# A minibinder for archaeal GMP synthase subunit A

Our target was subunit A of an archaeal glutamine-hydrolyzing GMP synthase.

Target sequence: MRVAVIDLGSQWTHRIWRTLRDLDCESEILPPDVSFSKVADADGLVLSGGAVRMGKGEDSKVSKCHALLDEFKKPVFGVCAGQQFIALHYGGSVAPAKMPEYGNTELTIIEPDDLFAGLPRKFTVWASHNDEVTKAPGFELLASSPDCKWHAFKHAKKPLYGTLFHPEVAHSQHGEEIYANFVKVCRR

Starting binder: SGYEDLSEEEKEAFAAYIEMANFALEYVQDRYDSEEHLERLIELLRKFAPEYAEEFEEKLRRGDYEAYKELFEILFRRFQRLRRKARQ

In silico complex, binder last:
């Protein structure tokens, strides 16, 4: 099982890699301009977060990821900026958050789907964002917080998942289980 | 309503405090040593909190763990005050 991590510039990219390794995945951290040939045999991708302000048009800084998402047909999980990039790639919108979140945030599961299978309806996660998804056509809402609607989503027809919060950070309850659920999707 | 009423300058400062606190925290929690993130932290400090840039820059550059920890606590408290004001 190989799940590559695409680094959009997150301070926590190594935690994603560590979590995947602890789940017995082969994993490597790759730049956002990696060619499809480097990941063509991967079973899944995780797009990290980053300092890139997707709500202020900075998605151009990682524009090479568009080609990657067009070609890679297996599961993809976007975290924070990675979630926002997936939304933008598929015709959605991202804007500066109505109320930026930093720190412990109560997550409410709206629809567990595969990503939140077996988890409680409410738990505490770590959020760190200045932008939020405002439109996500073709995506289903999976989870929200009091300050942000689109804290997690899944594409209705493609194996594309996203969370705004950081499941790889120790302050996020059930983070390892969330990554384990994504890895299960990749095994299909 | 409170955050939406902030000026663009105030919103920019709010966002900057989140970034600065997060860059300090990554060193404290993970000893994550990114030259890019350090330079960005110092840049933001100089612009939005110049007194802390003056106090902390040299210590941060030499990897002083206690300085990063103290800075995170200061920045997080300031963020909490801004957040409380923004919710009123």
């Amino acid at each position: 099982m190989r799940v590559a991590v695409i680094d959009l510039g997150s301070q926590w990219t190594h935690r994603i890699w560590r979590t995947l390794r602890d789940l017995d995945c082969e994993s490597e951290i790759l730049p956002p301009d990696v060619s499809f040939s480097k990941v063509a045999d991967a079973d899944g991708l995780v797009l990290s977060g980053g300092a890139v302000r997707m709500g202020k048009g900075e998605d151009s800084k990682v524009s090479k990821c568009h080609a990657l998402l067009d070609e890679f047909k297996k599961p993809v999980f976007g975290v924070c900026a990675g979630q926002q990039f997936i939304a933008l790639h598929y015709g959605g919108s991202v804007a500066p958050a109505k109320m930026p979140e930093y720190g412990n945030t109560e997550l409410t599961i709206i629809e567990p789907d595969d990503l939140f299978a077996g988890l409680p309806r409410k738990f505490t996660v770590w959020a760190s964002h200045n932008d939020e998804v405002t439109k996500a056509p073709g995506f289903e809402l999976l989870a929200s917080s009091p300050d942000c609607k689109w804290h997690a989503f899944k594409h209705a027809k493609k194996p594309l998942y996203g969370t705004l919060f950081h499941p790889e950070v120790a302050h996020s309850q059930h983070g390892e289980e969330i990554y384990a659920n994504f890895v299960k999707v990749c095994r299909r | 309503s409170g955050y939406e009423d902030l000026s663009e300058e105030e919103k920019e400062a709010f966002a900057a405090y989140i970034e600065m606190a997060n860059f300090a925290l990554e060193y404290v929690q993970d000893r994550y040593d990114s030259e890019e993130h350090l330079e960005r932290l110092i840049e933001l400090l100089r612009k939005f909190a110049p007194e802390y840039a003056e106090e902390f820059e040299e210590k941060l550059r030499r990897g002083d763990y206690e300085a990063y920890k103290e800075l995170f606590e200061i920045l997080f408290r300031r963020f909490q005050r801004l957040r409380r004001k923004a919710r009123q």

Every structure and binding outcome here was predicted by computer rather than measured.

## Around the target's Y102 and Q11

The first variant carried F14->Y + I18->V, both in the binder's first helix. In the starting design, our initial reference, F14 rested on the target's P100 and I18 on its Y102. Predicted engagement of the target waned. The variant could not be placed reliably, so we could only suspect that the added hydroxyl or the shorter side chain fitted those rings poorly.

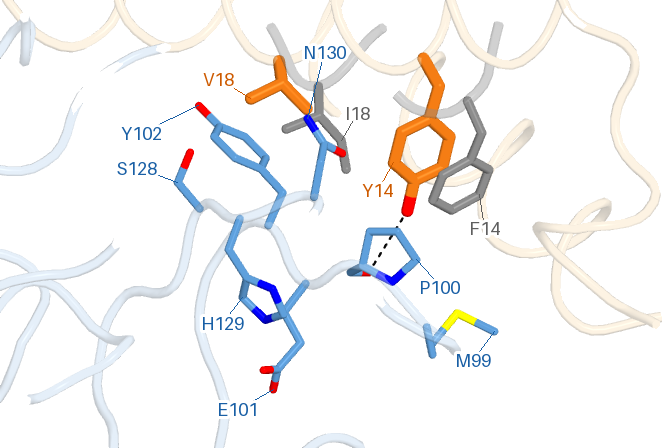
F14->Y + I18->V near the target's P100, Y102 and N130, with old side chains gray, new ones orange and target residues blue. Dashes in these pictures mark polar contacts in a single prediction; the discussion ignores those that don't recur across predictions.

Further along that helix came E26->D + D30->K. E26 touched the target's Q11, while D30 lay against its H14 and formed a salt bridge with its R15. Carrying these changes, the binder was expected to attach far less firmly. No dependable pose emerged, but putting a positive lysine opposite an arginine was a plausible cause.

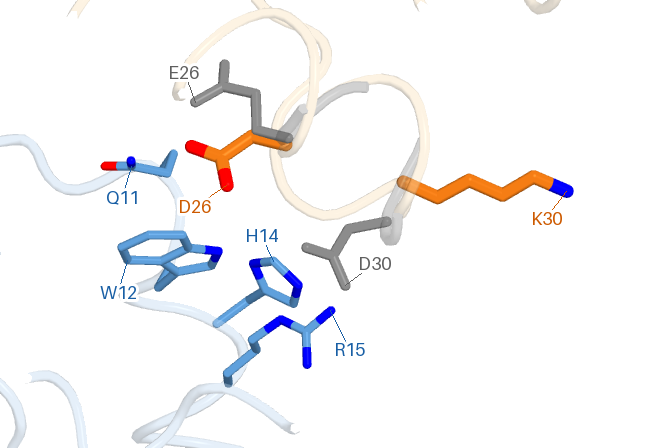
E26->D + D30->K, laid onto the reference pose beside the target's Q11, H14 and R15.

Next was F23->N + A86->M. F23, in the first helix, only grazed the target's A51, and A86, in the fourth, had no lasting contact. Honestly, the prediction looked like a step backward. The binder's placement became uncertain, and such sparse contacts did not explain why.

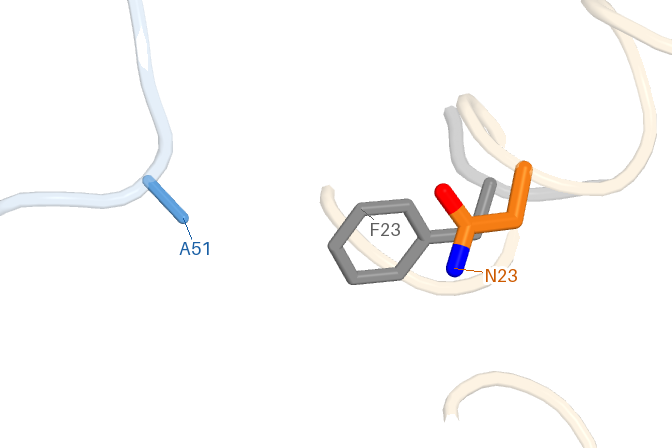
F23->N beside the target's A51.

I18->M + F79->V changed two binder residues that met the target's Y102, from the first and fourth helices respectively. Grafting them onto the reference greatly improved its modelled grip, and this variant became the reference. Both new residues still touched Y102, and M18 also reached the target's S128, H129 and N130. Elsewhere, the binder's F76 picked up the target's W126, though its N22 lost a backbone hydrogen bond to Y102. Long, flexible methionine probably filled space that isoleucine could not, while valine may have eased crowding, but their contributions were not separated.

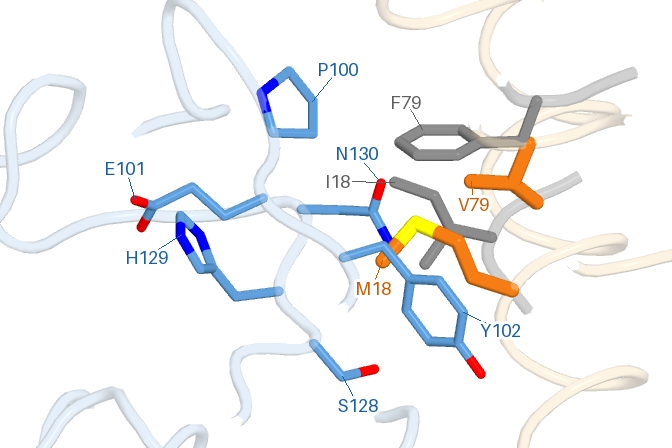
I18->M + F79->V with the target's Y102, S128, H129 and N130.

## Along the target's loops, from N130 to H171

A15->L + F23->A altered the first helix, where A15 brushed the target's R53 and N130, and F23 now leaned on its Q11. When these changes were introduced, predicted binding declined sharply. L15 pressed against N130, A23 scarcely reached Q11, and the salt bridge from the binder's E8 to the target's K56 disappeared. Adding bulk at one spot while removing it at another may have unsettled the helix.

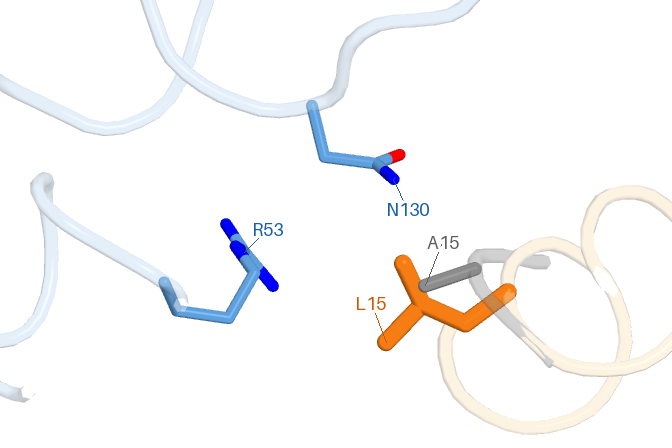
A15->L beside the target's R53 and N130.

Then came Y3->G + F23->Y. Y3, in the binder's opening loop, covered the target's M99 and P100, while F23 met its Q11. Computed engagement waned dramatically. Y23 kept the Q11 contact, but G3 held on to nothing. The likelier culprit was glycine, which removed an aromatic surface and probably made the loop floppier.

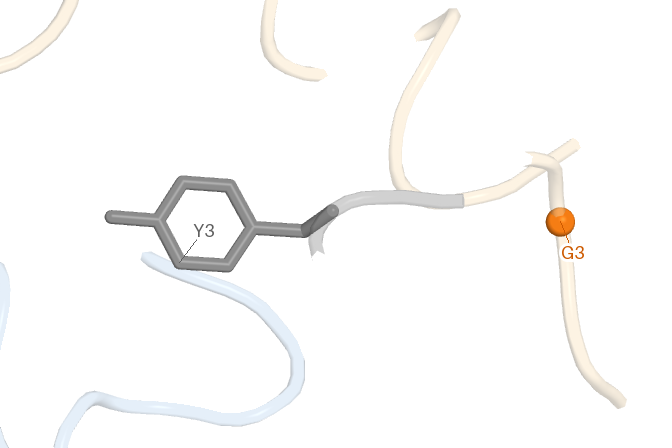
Y3->G, with the reference laid onto the variant's pose and no target residue near enough to draw.

In L25->F + H37->S, the first-helix leucine had sat against the target's W126 and H171, and the second-helix histidine had skimmed its S10 and Q11. With this pair, the binder was predicted to attach much less firmly. F25 actually touched more, adding the target's W12 and V169. But the binder's Q29 lost its hydrogen bond to H171, and its D30 stopped packing against the target's H14 and R15. The larger ring may have made its contacts at its neighbours' expense.

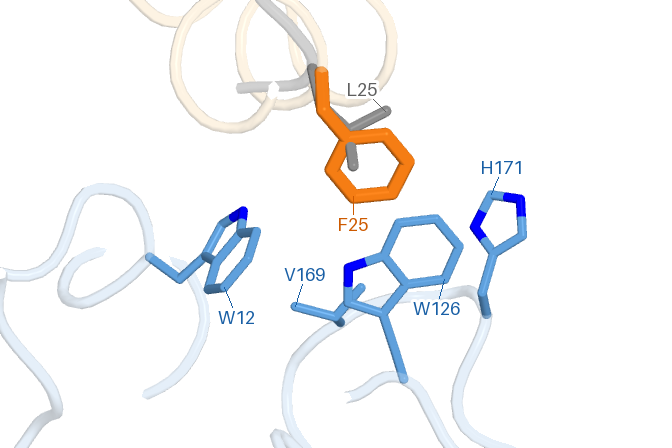
L25->F among the target's W12, W126, V169 and H171.

E26->P + Q29->M replaced two first-helix residues, one touching the target's Q11 and H14, the other hydrogen-bonded to its H171. Frankly, this one looked like a setback in the prediction. P26 met the target's Q11 and W12, and M29 spread across its W12, V169, A170 and H171. That nonpolar contact perhaps failed to repay the lost hydrogen bond, or the strain of a proline within a helix.

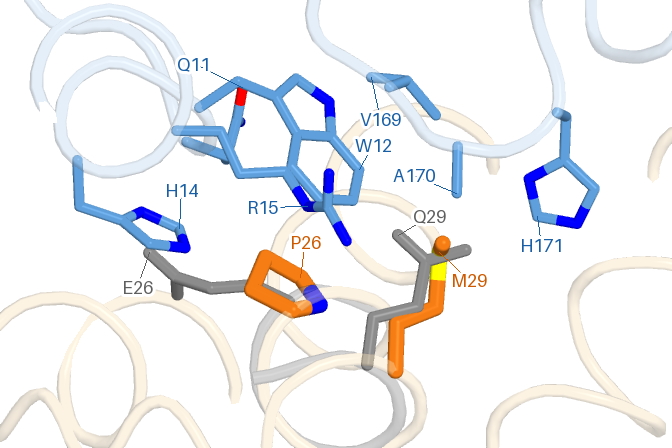
E26->P + Q29->M with the target's Q11, W12, V169 and H171.

## The target's M99 to Y102 stretch and W12 helix

A21->Y + Q80->F brought us back to the target's Y102. A21 nestled against it from the first helix, and Q80 hydrogen-bonded to its backbone from the fourth. Grafting in the two rings severely loosened the predicted grip. With no trustworthy pose, crowding and the loss of a polar partner for that backbone remained reasonable guesses.

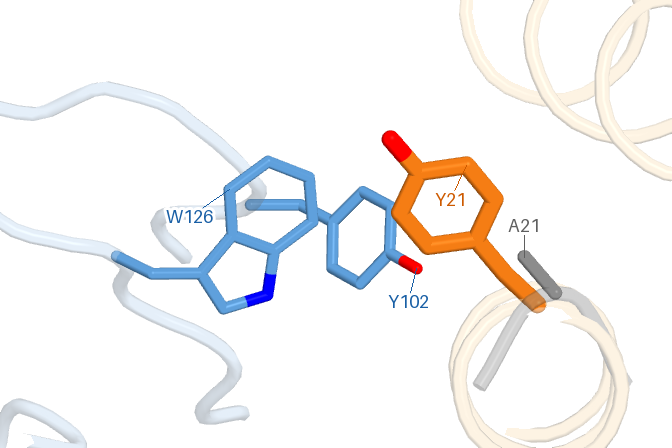
A21->Y, laid onto the reference pose near the target's Y102 and W126.

In E26->A + R83->L, the glutamate had touched the target's Q11 and H14. The fourth-helix arginine had made a hydrogen bond to the target's P100 backbone and a salt bridge with its D147. Once these changes were in, predicted binding improved, and both were carried into a new reference. L83 settled on P100, while the binder's A26 and L25 both met the target's W12. Snug nonpolar packing may have been worth more than polar bonds that compete with water.

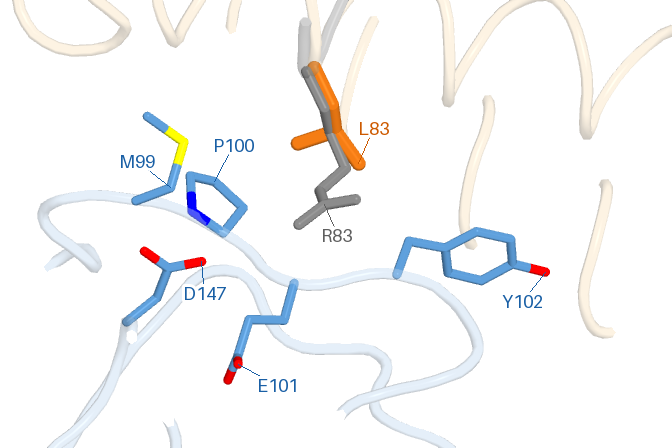
R83->L near the target's M99, P100 and D147.

D30->K + L83->F replaced the binder's salt-bridge partner for the target's R15 and the leucine on its P100. Modelled engagement fell steeply. The binder shifted, neither new residue kept a steady contact, and its F14 came away from P100. Charge repulsion again seemed likely, although the bulkier ring at 83 could have contributed.

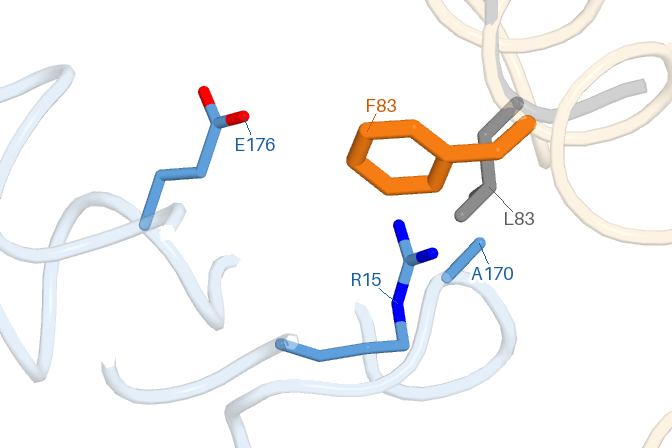
L83->F, with the reference laid onto the variant's pose and the target's R15, A170 and E176 drawn.

A26->W + A86->D exchanged two binder alanines, the first against the target's W12 and the second by now against its M99. So equipped, the binder was expected to hold far less firmly. W26 touched the target's Q11, W12 and H14, but D86 found no stable partner, and the binder's R87 lost both M99 and its salt bridge with the target's D147. The new negative charge may have diverted R87, or the tryptophan may have been too large.

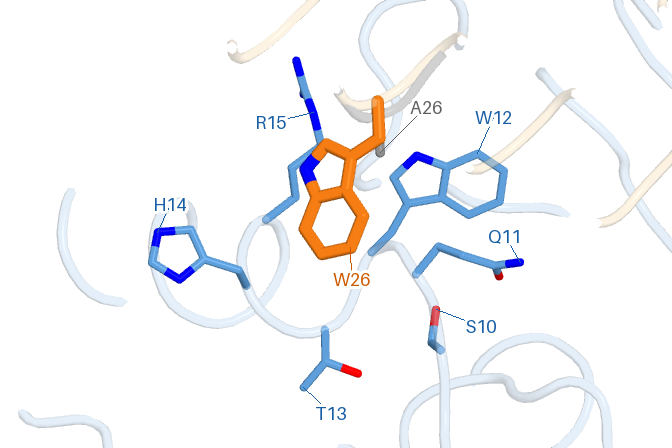
A26->W beside the target's Q11, W12 and H14.

## Facing the target's P100 and Q11

F14->L + F23->S removed two first-helix rings, which had rested on the target's P100 and Q11 respectively. Honestly, the prediction looked like an improvement, and this became the reference. L14 kept the P100 contact, and S23 hydrogen-bonded to Q11. Backbone hydrogen bonds also appeared from the binder's E19 to Q11 and from its Y3 to the target's K98. A small hydroxyl plausibly suited glutamine better than the other side chains tried at 23, though L14 might equally have driven the gain.

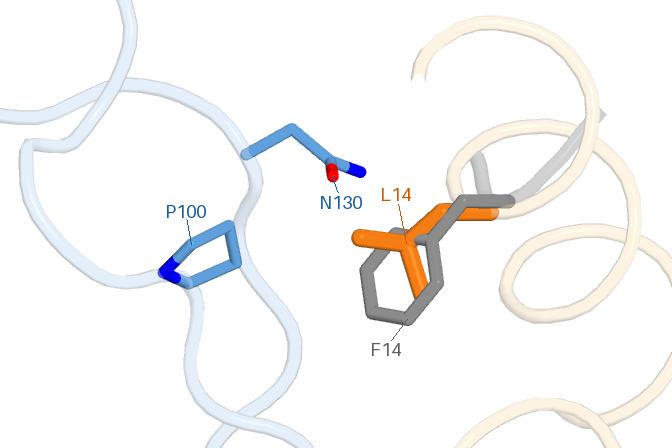
F14->L near the target's P100 and N130.

L14->D + V79->Y changed the binder's contacts with the target's P100 and Y102 respectively. Adding this pair to the reference greatly weakened its computed grip. No convincing pose remained. A charge against proline's nonpolar ring was probably costly, and tyrosine may have restored crowding at 79.

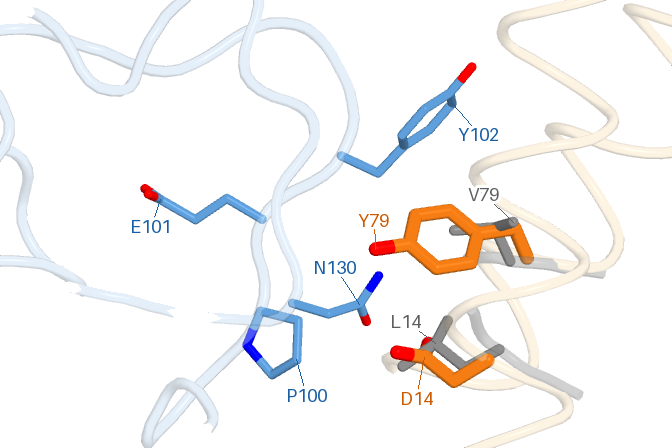
L14->D + V79->Y, laid onto the reference pose by the target's P100 and Y102.

In E19->N + Y32->N, the first-helix glutamate had touched the target's A51 and made a backbone hydrogen bond to its Q11. The tyrosine, in a binder loop, had leaned on the target's H14. With these changes, predicted binding held steady, and the reference stayed. N19 kept the backbone bond and added another hydrogen bond to Q11, while N32 bonded to Q11's backbone. The new bonds seemed to balance the lost packing.

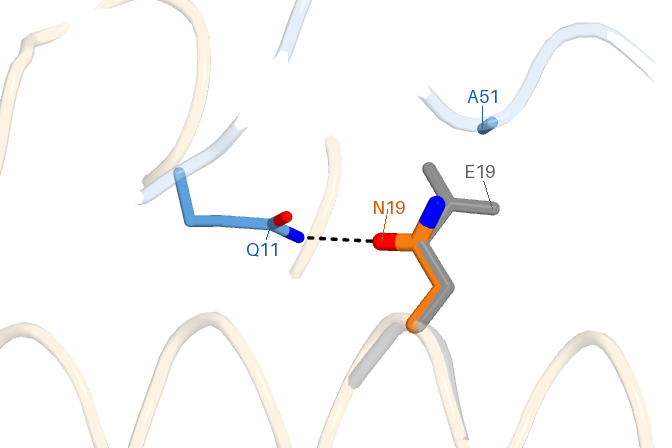
E19->N beside the target's Q11 and A51.

## The whole interface

The best design carried F14->L + I18->M + F23->S + E26->A + F79->V + R83->L, and was predicted to bind far better than the start.

Its sequence: SGYEDLSEEEKEALAAYMEMANSALAYVQDRYDSEEHLERLIELLRKFAPEYAEEFEEKLRRGDYEAYKELFEILFRRVQRLLRKARQ

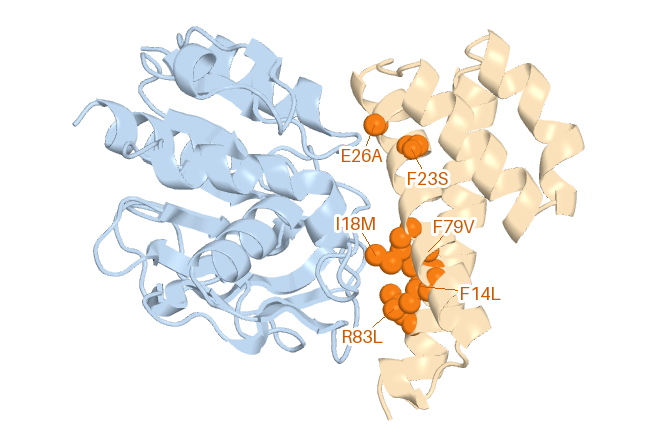
The final complex, with the target pale blue, the binder pale orange and the changed side chains as orange spheres.

So what did this target want? Changes always came in pairs, so preferences at single positions remained inferences. The predictions favored surrounding the target's Y102 with a flexible methionine at binder position 18, small residues at 21 and 79, the ring of F76, and hydrogen bonds from N22 and Q80. Against the target's P100, they favored tyrosine at 3 and leucines at 14 and 83. Against its W12, they favored leucine at 25 and alanine at 26.

Around that packing, the favored polar pairs joined the binder's S23, Q29, D30 and R87 to the target's Q11, H171, R15 and D147 respectively. The predictions went against variants with glycine at 3, proline at 26, lysine at 30, aspartate at 14 or 86, or large rings at 21, 25, 26, 79, 80 or 83, even when a ring touched more of the target.